# Side-chain swaps in a nanobody against an NTF2 family protein

The target is a nuclear transport factor 2 family protein from Sphingomonadaceae.

Target sequence: MADHYLELAKGFLRAFDEGSDVFALVTNDVEVMFPKWGIAKGKEGLAQLYRDLAPYLAGICHHPESFNILADGNRVCIAGVSSGRLADGRTWQPDGACMGQFCTWFTFEGALASRIWIYIDPDYADGTRDYYPWSR

Starting nanobody, numbered sequentially along the chain: QVQLVETGGGLVQAGGSLRLSCAASGNTFAVLIVGWFRQAPGKQRELVAAIRVGRPNEYADSVKGRFTISRDNTKGSVYLQMNSLKPEDTAVYYCAASFFNAGSFRFAYWGRGTQVTVSS

Backbone model:
Amino acid sequence: MADHYLELAKGFLRAFDEGSDVFALVTNDVEVMFPKWGIAKGKEGLAQLYRDLAPYLAGICHHPESFNILADGNRVCIAGVSSGRLADGRTWQPDGACMGQFCTWFTFEGALASRIWIYIDPDYADGTRDYYPWSR
Amino acid sequence: QVQLVETGGGLVQAGGSLRLSCAASGNTFAVLIVGWFRQAPGKQRELVAAIRVGRPNEYADSVKGRFTISRDNTKGSVYLQMNSLKPEDTAVYYCAASFFNAGSFRFAYWGRGTQVTVSS
Repeated sequence: MADHYLELAKGFLRAFDEGSDVFALVTNDVEVMFPKWGIAKGKEGLAQLYRDLAPYLAGICHHPESFNILADGNRVCIAGVSSGRLADGRTWQPDGACMGQFCTWFTFEGALASRIWIYIDPDYADGTRDYYPWSR
Repeated sequence: QVQLVETGGGLVQAGGSLRLSCAASGNTFAVLIVGWFRQAPGKQRELVAAIRVGRPNEYADSVKGRFTISRDNTKGSVYLQMNSLKPEDTAVYYCAASFFNAGSFRFAYWGRGTQVTVSS
């Protein structure tokens, strides 16, 4: 029974990675939090978030073999690693040494996501590594 | 949930022009990546032209300067103006789209294609 929401959350990430219509997977009043952007409200807000990301992010893939998933009723957290490419050609790999780690929380209303909280370091290609004194 | 239908193909003499149209329906307002691909008999499908929000339009080297991709942002309809056509442009042309994420032009939605035949 908890597997239903786990499959919905995994399905959302798969649809996102494939470029499919994720707007069919969310409620009309969905809220999506993205670092440095804030909370996108409704499908129109979500569309604007994606338009604002497009000049920076060319593509991303979330790797299911890496997922750690916790669920509590209609809430699901997926943590794992991603890979992808920035618009300027730089890439990152799903090896954990680069900033591709993510945690995403979903809240569902029925089969549709109503809240999606995205916790990532948006510096995917680790372009600011030398700025931090603990970096290796 | 996005459907794409190409029109405007046909037979044309070398040096001529055609304009392809791609009618999009369904949830199209947030489609951020649109493009045209073509496939000649016995060859692999290749990118012809693409629009990505926030980036310059992209063209295959073989069509640069002759073809122009454009988009009606209100409807999401996509067009390909093809000028100075050559026999080697003969192919089935496909409209393609993705919402946000396509990697290197891996598109989620495809039309059924429209035949373009350029005679010598």

All the structures and binding outcomes here are computed, and none comes from a measurement.

## G54L and F99V

The binder's Gly54 (CDR2) grazes target Pro55. Its Phe99 (CDR3) lies against target Ser20, Asp21 and Phe23 and makes a backbone-to-backbone hydrogen bond with Gly19.

Were the binder to take on both swaps, the predicted result would be a large loss of binding. No reliable pose emerges. Valine may be too short to replace the ring, or leucine may strain CDR2.

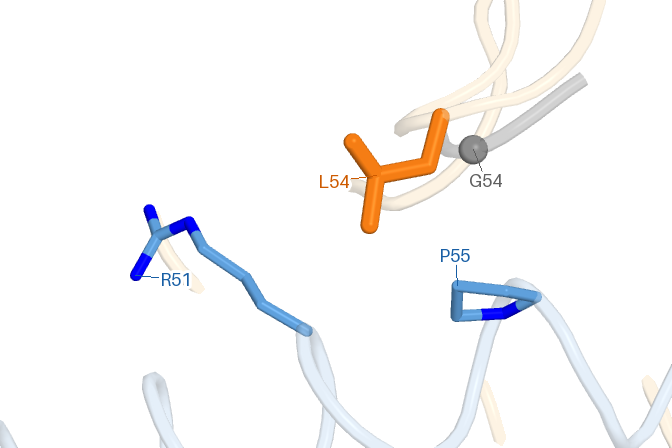
G54L laid onto the parent's pose near Arg51 and Pro55, with the old side chain gray, the new one orange and target residues blue. In every panel, a dashed line is a polar contact in that particular model; the text counts only contacts that most of the models share.

## A102L

Ala102 in CDR3 just reaches target Ala58. Relative to the parent sequence, A102L makes the predicted interaction much weaker. The binder has no dependable placement, perhaps because leucine cannot fit beside the target's strand.

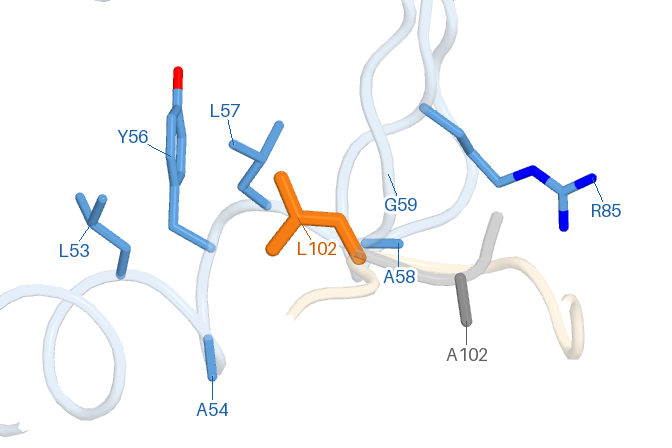
A102L laid onto the parent's pose near target Leu57, Ala58 and Gly59.

## L32W and V53L

Leu32 (CDR1) rests on Tyr50 and Arg51 of a target helix, and Val53 (CDR2) meets Ala54 on the same helix.

Together, L32W and V53L weaken modelled binding, and the pose becomes uncertain. Both add bulk, so crowding by either one is plausible.

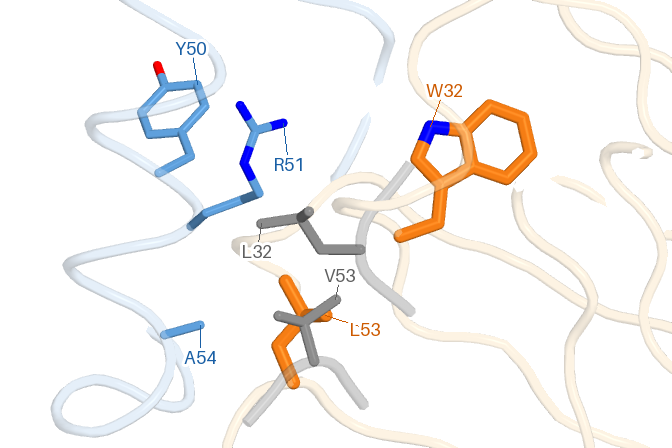
L32W and V53L with target Tyr50, Arg51 and Ala54.

## F29Y and G103P

Phe29 (CDR1) contacts target Ala47, while Gly103 (CDR3) brushes target Ala58 and Gly59. Binding-wise, this variant is predicted to be improved, and it becomes the parent sequence.

Tyr29 keeps Ala47, adds target Phe23 and Lys43, and hydrogen-bonds to Arg51 through its own backbone. Pro103 only skims target Asp17, and the binder's Asn101 loses touch with Gly59. The gain could come from tyrosine's wider footprint, from proline stiffening CDR3, or from both.

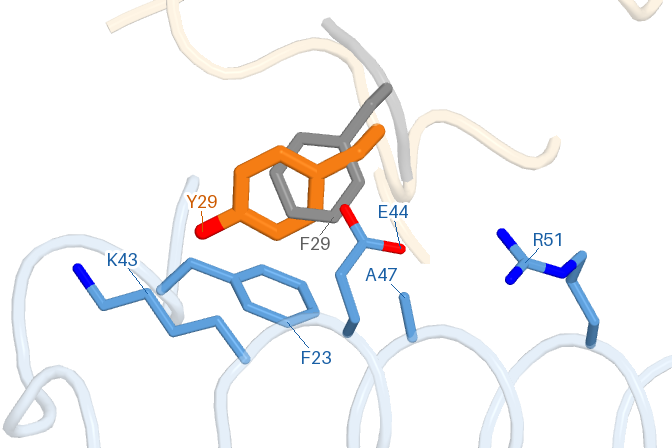
F29Y among target Phe23, Lys43, Glu44, Ala47 and Arg51.

## L32V

Leu32 still sits on target Tyr50 and Arg51. Against the target, the L32V variant is expected to perform far worse than the parent sequence, and it yields no trustworthy pose. Valine is hydrophobic too, but it is shorter and branches near the backbone, so it probably covers those side chains poorly.

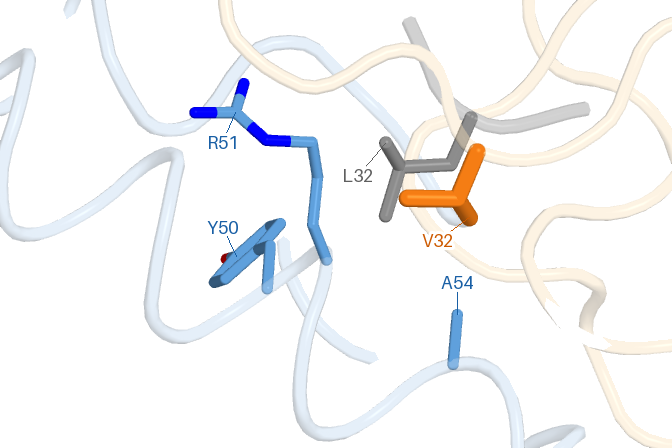
L32V with target Tyr50, Arg51 and Ala54.

## F105G

Phe105 in CDR3 has no lasting contact with the target. Comparing F105G with the parent sequence, the computed outcome is positive for binding, so the swap is kept.

Gly105 makes no steady contact either, and the binder's Arg52 loses a hydrogen bond to the backbone of target Ala58. The contacts do not explain the gain.

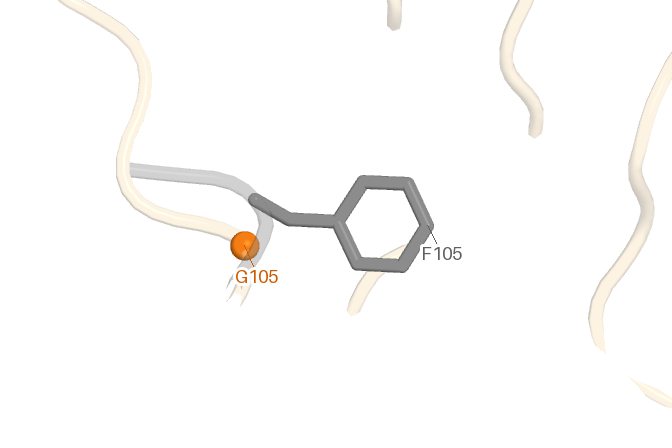
F105G, with no target residue close enough to be drawn.

## S98L

Ser98 in CDR3 sits against Gly19 in a target loop. Were the binder to take on S98L, we would expect a loss of binding.

Leu98 reaches nothing beyond Gly19. The binder's Asn101 trades its hydrogen bond with the Phe16 backbone for bonds to the Ala54 and Leu57 backbones, while Asn27 and Arg55 lose contact surface. The extra bulk seems to shift the binder.

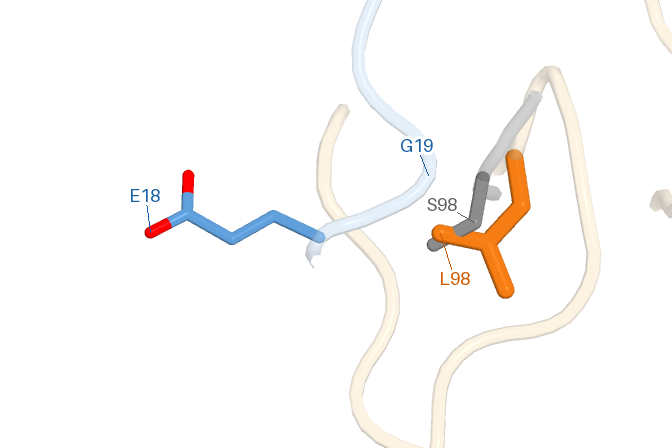
S98L beside target Glu18 and Gly19.

## S98G and F99W

Ser98 and Phe99 both touch target Gly19, and the ring extends over Ser20, Asp21 and Phe23. Relative to the parent sequence, these swaps make the modelled interaction far weaker.

No convincing pose remains. Tryptophan may be too large, or glycine may loosen the backbone that pairs with Gly19.

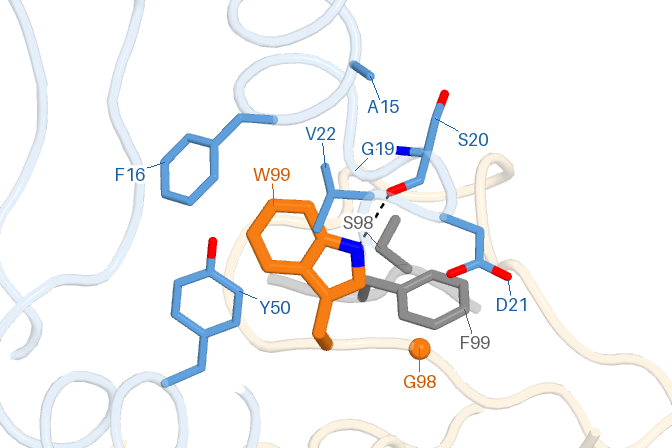
S98G and F99W near target Phe16, Gly19, Ser20, Asp21 and Tyr50.

## F100V and A108W

In CDR3, Phe100 nestles among target Phe16, Tyr50, Leu53, Ala54 and Leu57, and Ala108 touches target Gly19.

F100V with A108W sharply weakens predicted binding and leaves the pose unresolved. Valine would probably underfill that hydrophobic pocket, though tryptophan could also collide with the Gly19 loop.

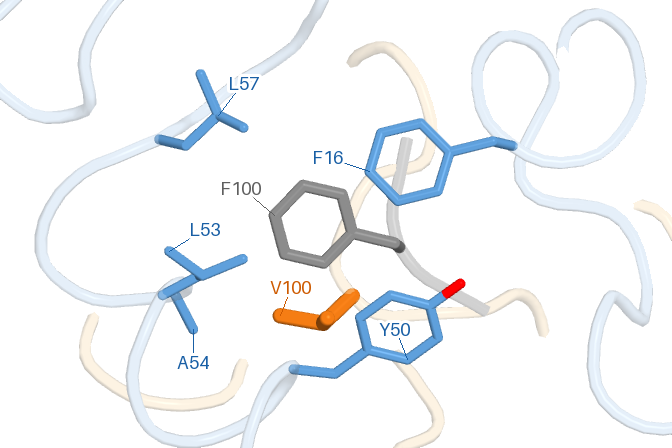
F100V with target Phe16, Tyr50, Leu53, Ala54 and Leu57.

## A30T and Y109H

Ala30 (CDR1) contacts target Phe23 and Ala47. Tyr109 (CDR3) leans on target Ser20 and hydrogen-bonds to the Asp21 backbone. Binding-wise, the variant is impaired in the prediction.

Thr30 keeps only Phe23, and His109 merely skims Gly19 through Asp21. Histidine probably lacks the reach for tyrosine's hydrogen bond, but threonine may share the blame.

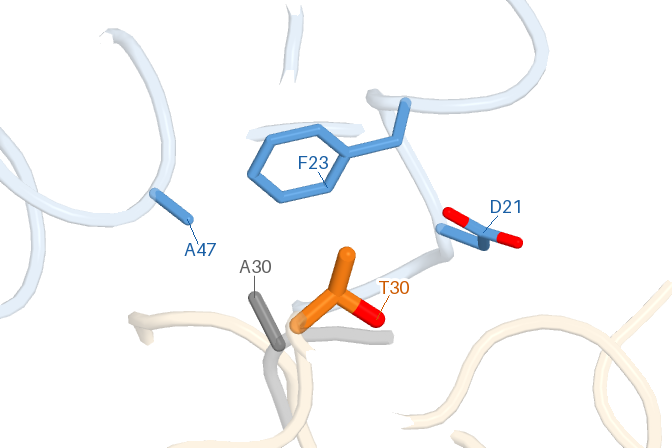
A30T near target Asp21, Phe23 and Ala47.

## V53L and R55E

In this parent, CDR2's Val53 lightly touches target Ala54 and Pro55, and Arg55 lies on target Ala58. Against the target, the variant is predicted to perform much worse than the parent sequence.

Leu53 settles on Ala54, but Glu55 finds no stable partner. CDR1 shifts: Val31 picks up target Phe23 and Ala47, Ala30 loses Phe23, and Asn27 loses its hydrogen bond to Asp21. Either the added bulk or the charge reversal could be displacing the binder.

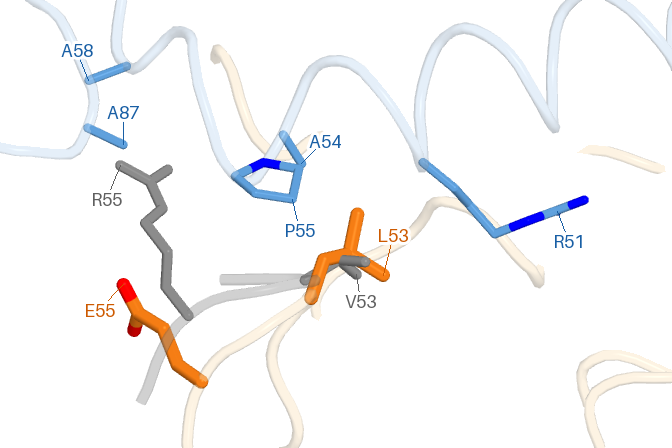
V53L and R55E with target Arg51, Ala54, Pro55, Ala58 and Ala87.

## F99Y and N101F

Phe99 covers the target's Gly19 loop and Phe23. Asn101, also in CDR3, hydrogen-bonds to the backbones of target Phe16, Asp17 and Ile60. Set against the parent sequence, the computed outcome of these swaps is negative for binding.

Tyr99 preserves most of the old contacts, including the backbone bond. Phe101 touches Phe16, Asp17 and Leu57 through Ile60, but its ring cannot replace the amide's hydrogen bonds. That is the likelier cost, although neither swap is isolated.

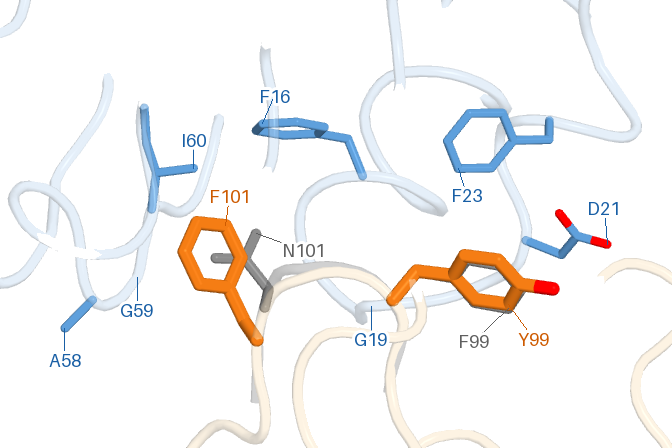
F99Y and N101F with target Phe16, Gly19, Asp21, Phe23, Gly59 and Ile60.

## A30G and V53S

Ala30 meets target Phe23 and Ala47, while Val53 only grazes target Ala54 and Pro55. Were the binder to take on both swaps, the modelled result would be an improvement in binding. This variant is the new parent sequence.

Gly30 has only a faint contact with Phe23, and Ser53 brushes Arg51, Ala54 and Pro55. Added contact does not account for the gain. Smaller residues may let the loops settle more comfortably.

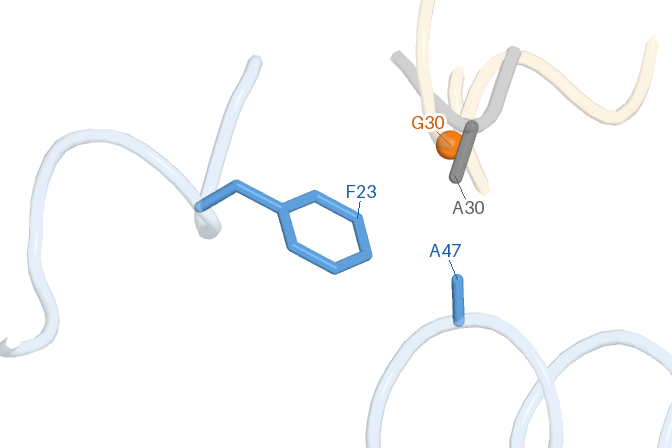
A30G beside target Phe23 and Ala47.

## L32V with Gly30 and Ser53 in place

Leu32 again rests on target Tyr50 and Arg51. Relative to the new parent sequence, L32V makes the expected interaction much weaker.

Val32 holds Arg51 but loses Tyr50. The binder's Phe99 also loses its Gly19 hydrogen bond and its Phe23 contact, which suggests that leucine helps position CDR3.

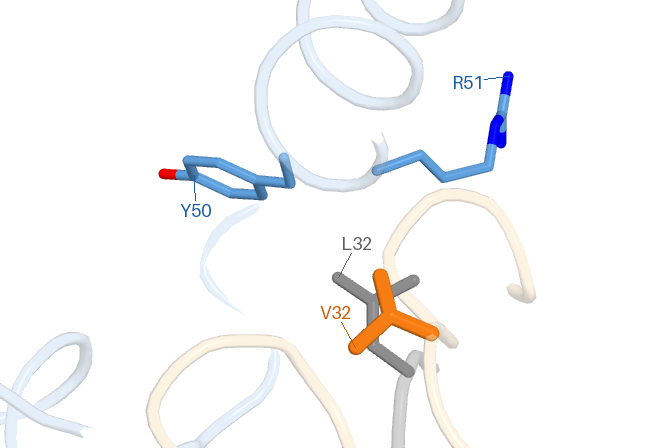
L32V with target Tyr50 and Arg51.

## I33G and F99L

Ile33 in CDR1 has no regular target contact, whereas Phe99 spans target Gly19 through Asp21 and Phe23. The two swaps greatly weaken predicted binding, with no credible pose.

Leucine may be a poor substitute for the flat ring, and glycine may remove support from within the nanobody.

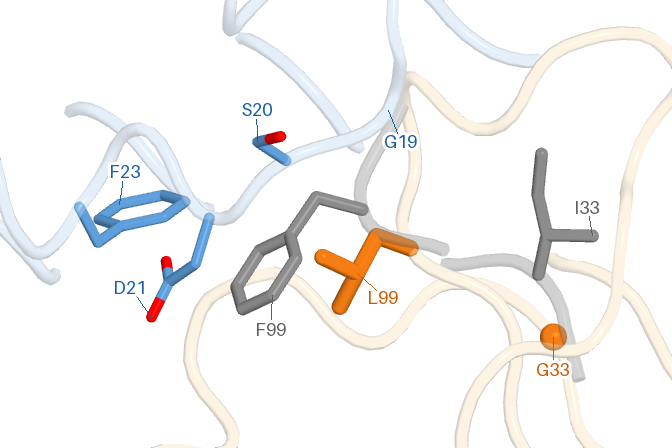
I33G and F99L near target Gly19, Ser20, Asp21 and Phe23.

## L32V and F99L

Leu32 contacts the target's Tyr50 and Arg51, and Phe99 its Gly19 loop and Phe23. Binding-wise, the modelled variant is severely impaired.

Val32 touches Arg51 and Ala54, while Leu99 retains only Ser20. The binder's Phe100, Asn101 and Ala108 each shed a contact too. L32V alone already costs heavily, so the share due to F99L is unclear.

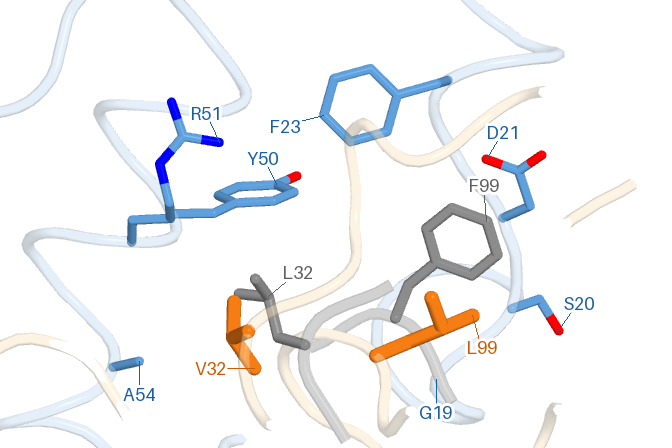
L32V and F99L with target Gly19, Ser20, Asp21, Phe23, Tyr50, Arg51 and Ala54.

## S98L and F99L

Ser98 touches target Gly19, and Phe99 bonds to its backbone while covering Ser20, Asp21 and Phe23. Against the target, this variant is computed to perform far worse than the parent sequence.

It finds no settled pose. S98L alone costs less in an earlier parent, which hints that losing the ring adds to the damage.

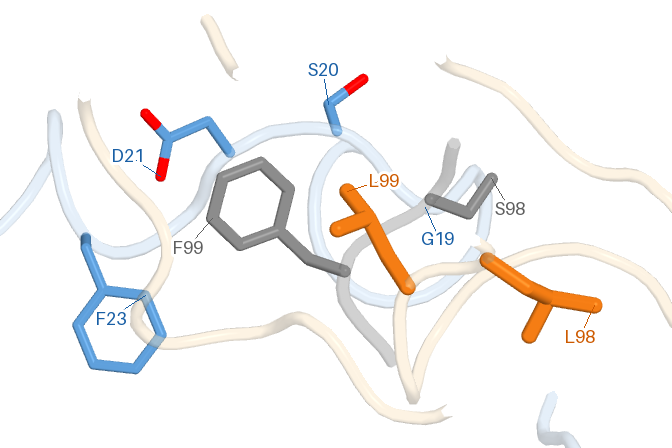
S98L and F99L with target Gly19, Ser20, Asp21 and Phe23.

## L32V and N57P

Leu32 lies on target Tyr50 and Arg51, while Asn57 in CDR2 makes no consistent target contact. Compared with the parent sequence, the computed outcome is negative for binding.

Val32 touches Tyr50, Arg51 and Ala54, and Pro57 stays off the target. The binder's Arg52 gains hydrogen bonds to the Leu57 and Ala58 backbones, while Phe99 and Phe100 each give up a contact. The loss is milder than with L32V alone, so proline may compensate in part by reshaping CDR2.

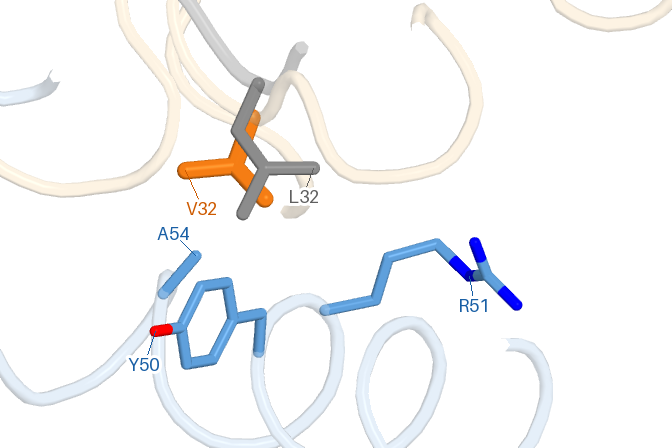
L32V near target Tyr50, Arg51 and Ala54.

## The final design

The best design carries F29Y, A30G, V53S, G103P and F105G. It is predicted to bind far better than the starting nanobody, with a confidently modelled interface.

Final sequence: QVQLVETGGGLVQAGGSLRLSCAASGNTYGVLIVGWFRQAPGKQRELVAAIRSGRPNEYADSVKGRFTISRDNTKGSVYLQMNSLKPEDTAVYYCAASFFNAPSGRFAYWGRGTQVTVSS

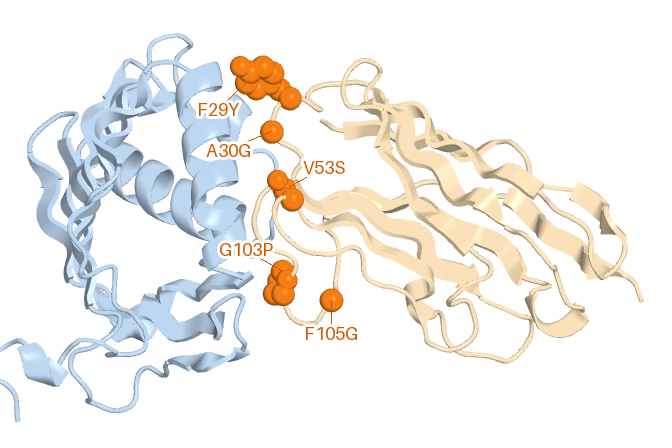
The whole final complex, with the target pale blue, the binder pale orange and side chains that differ from the start as orange spheres.

## What this target wants from a binder

The predictions favor an interface centered on CDR3. Phe99 covers the target's Gly19 loop and Phe23, Phe100 fills the hydrophobic pocket between Phe16 and Tyr50, and Asn101 offers a small amide to exposed target backbone. Tyr109 adds a hydrogen bond to the Asp21 backbone. These positions change only in paired swaps, so their individual importance is inferred.

In CDR1, the best-supported preference is leucine at 32, against target Tyr50 and Arg51. The final model also has Asn27 bonding to target Asp21, and Tyr29 lying across Phe23, Lys43, Glu44 and Ala47 with a hydrogen bond to the Glu44 backbone. In CDR2, Arg55 rests on target Ala58.

Around those anchors, the predictions favor small residues at binder positions 30, 53, 98, 102 and 105, and they accommodate proline at 103. They argue against shortening Leu32 or placing leucine at 98 or 102. With less certainty, they also discourage replacing the rings at 99 and 100 with aliphatic side chains, giving up Asn101's hydrogen bonds, enlarging 53 or 108, and reversing the charge at 55.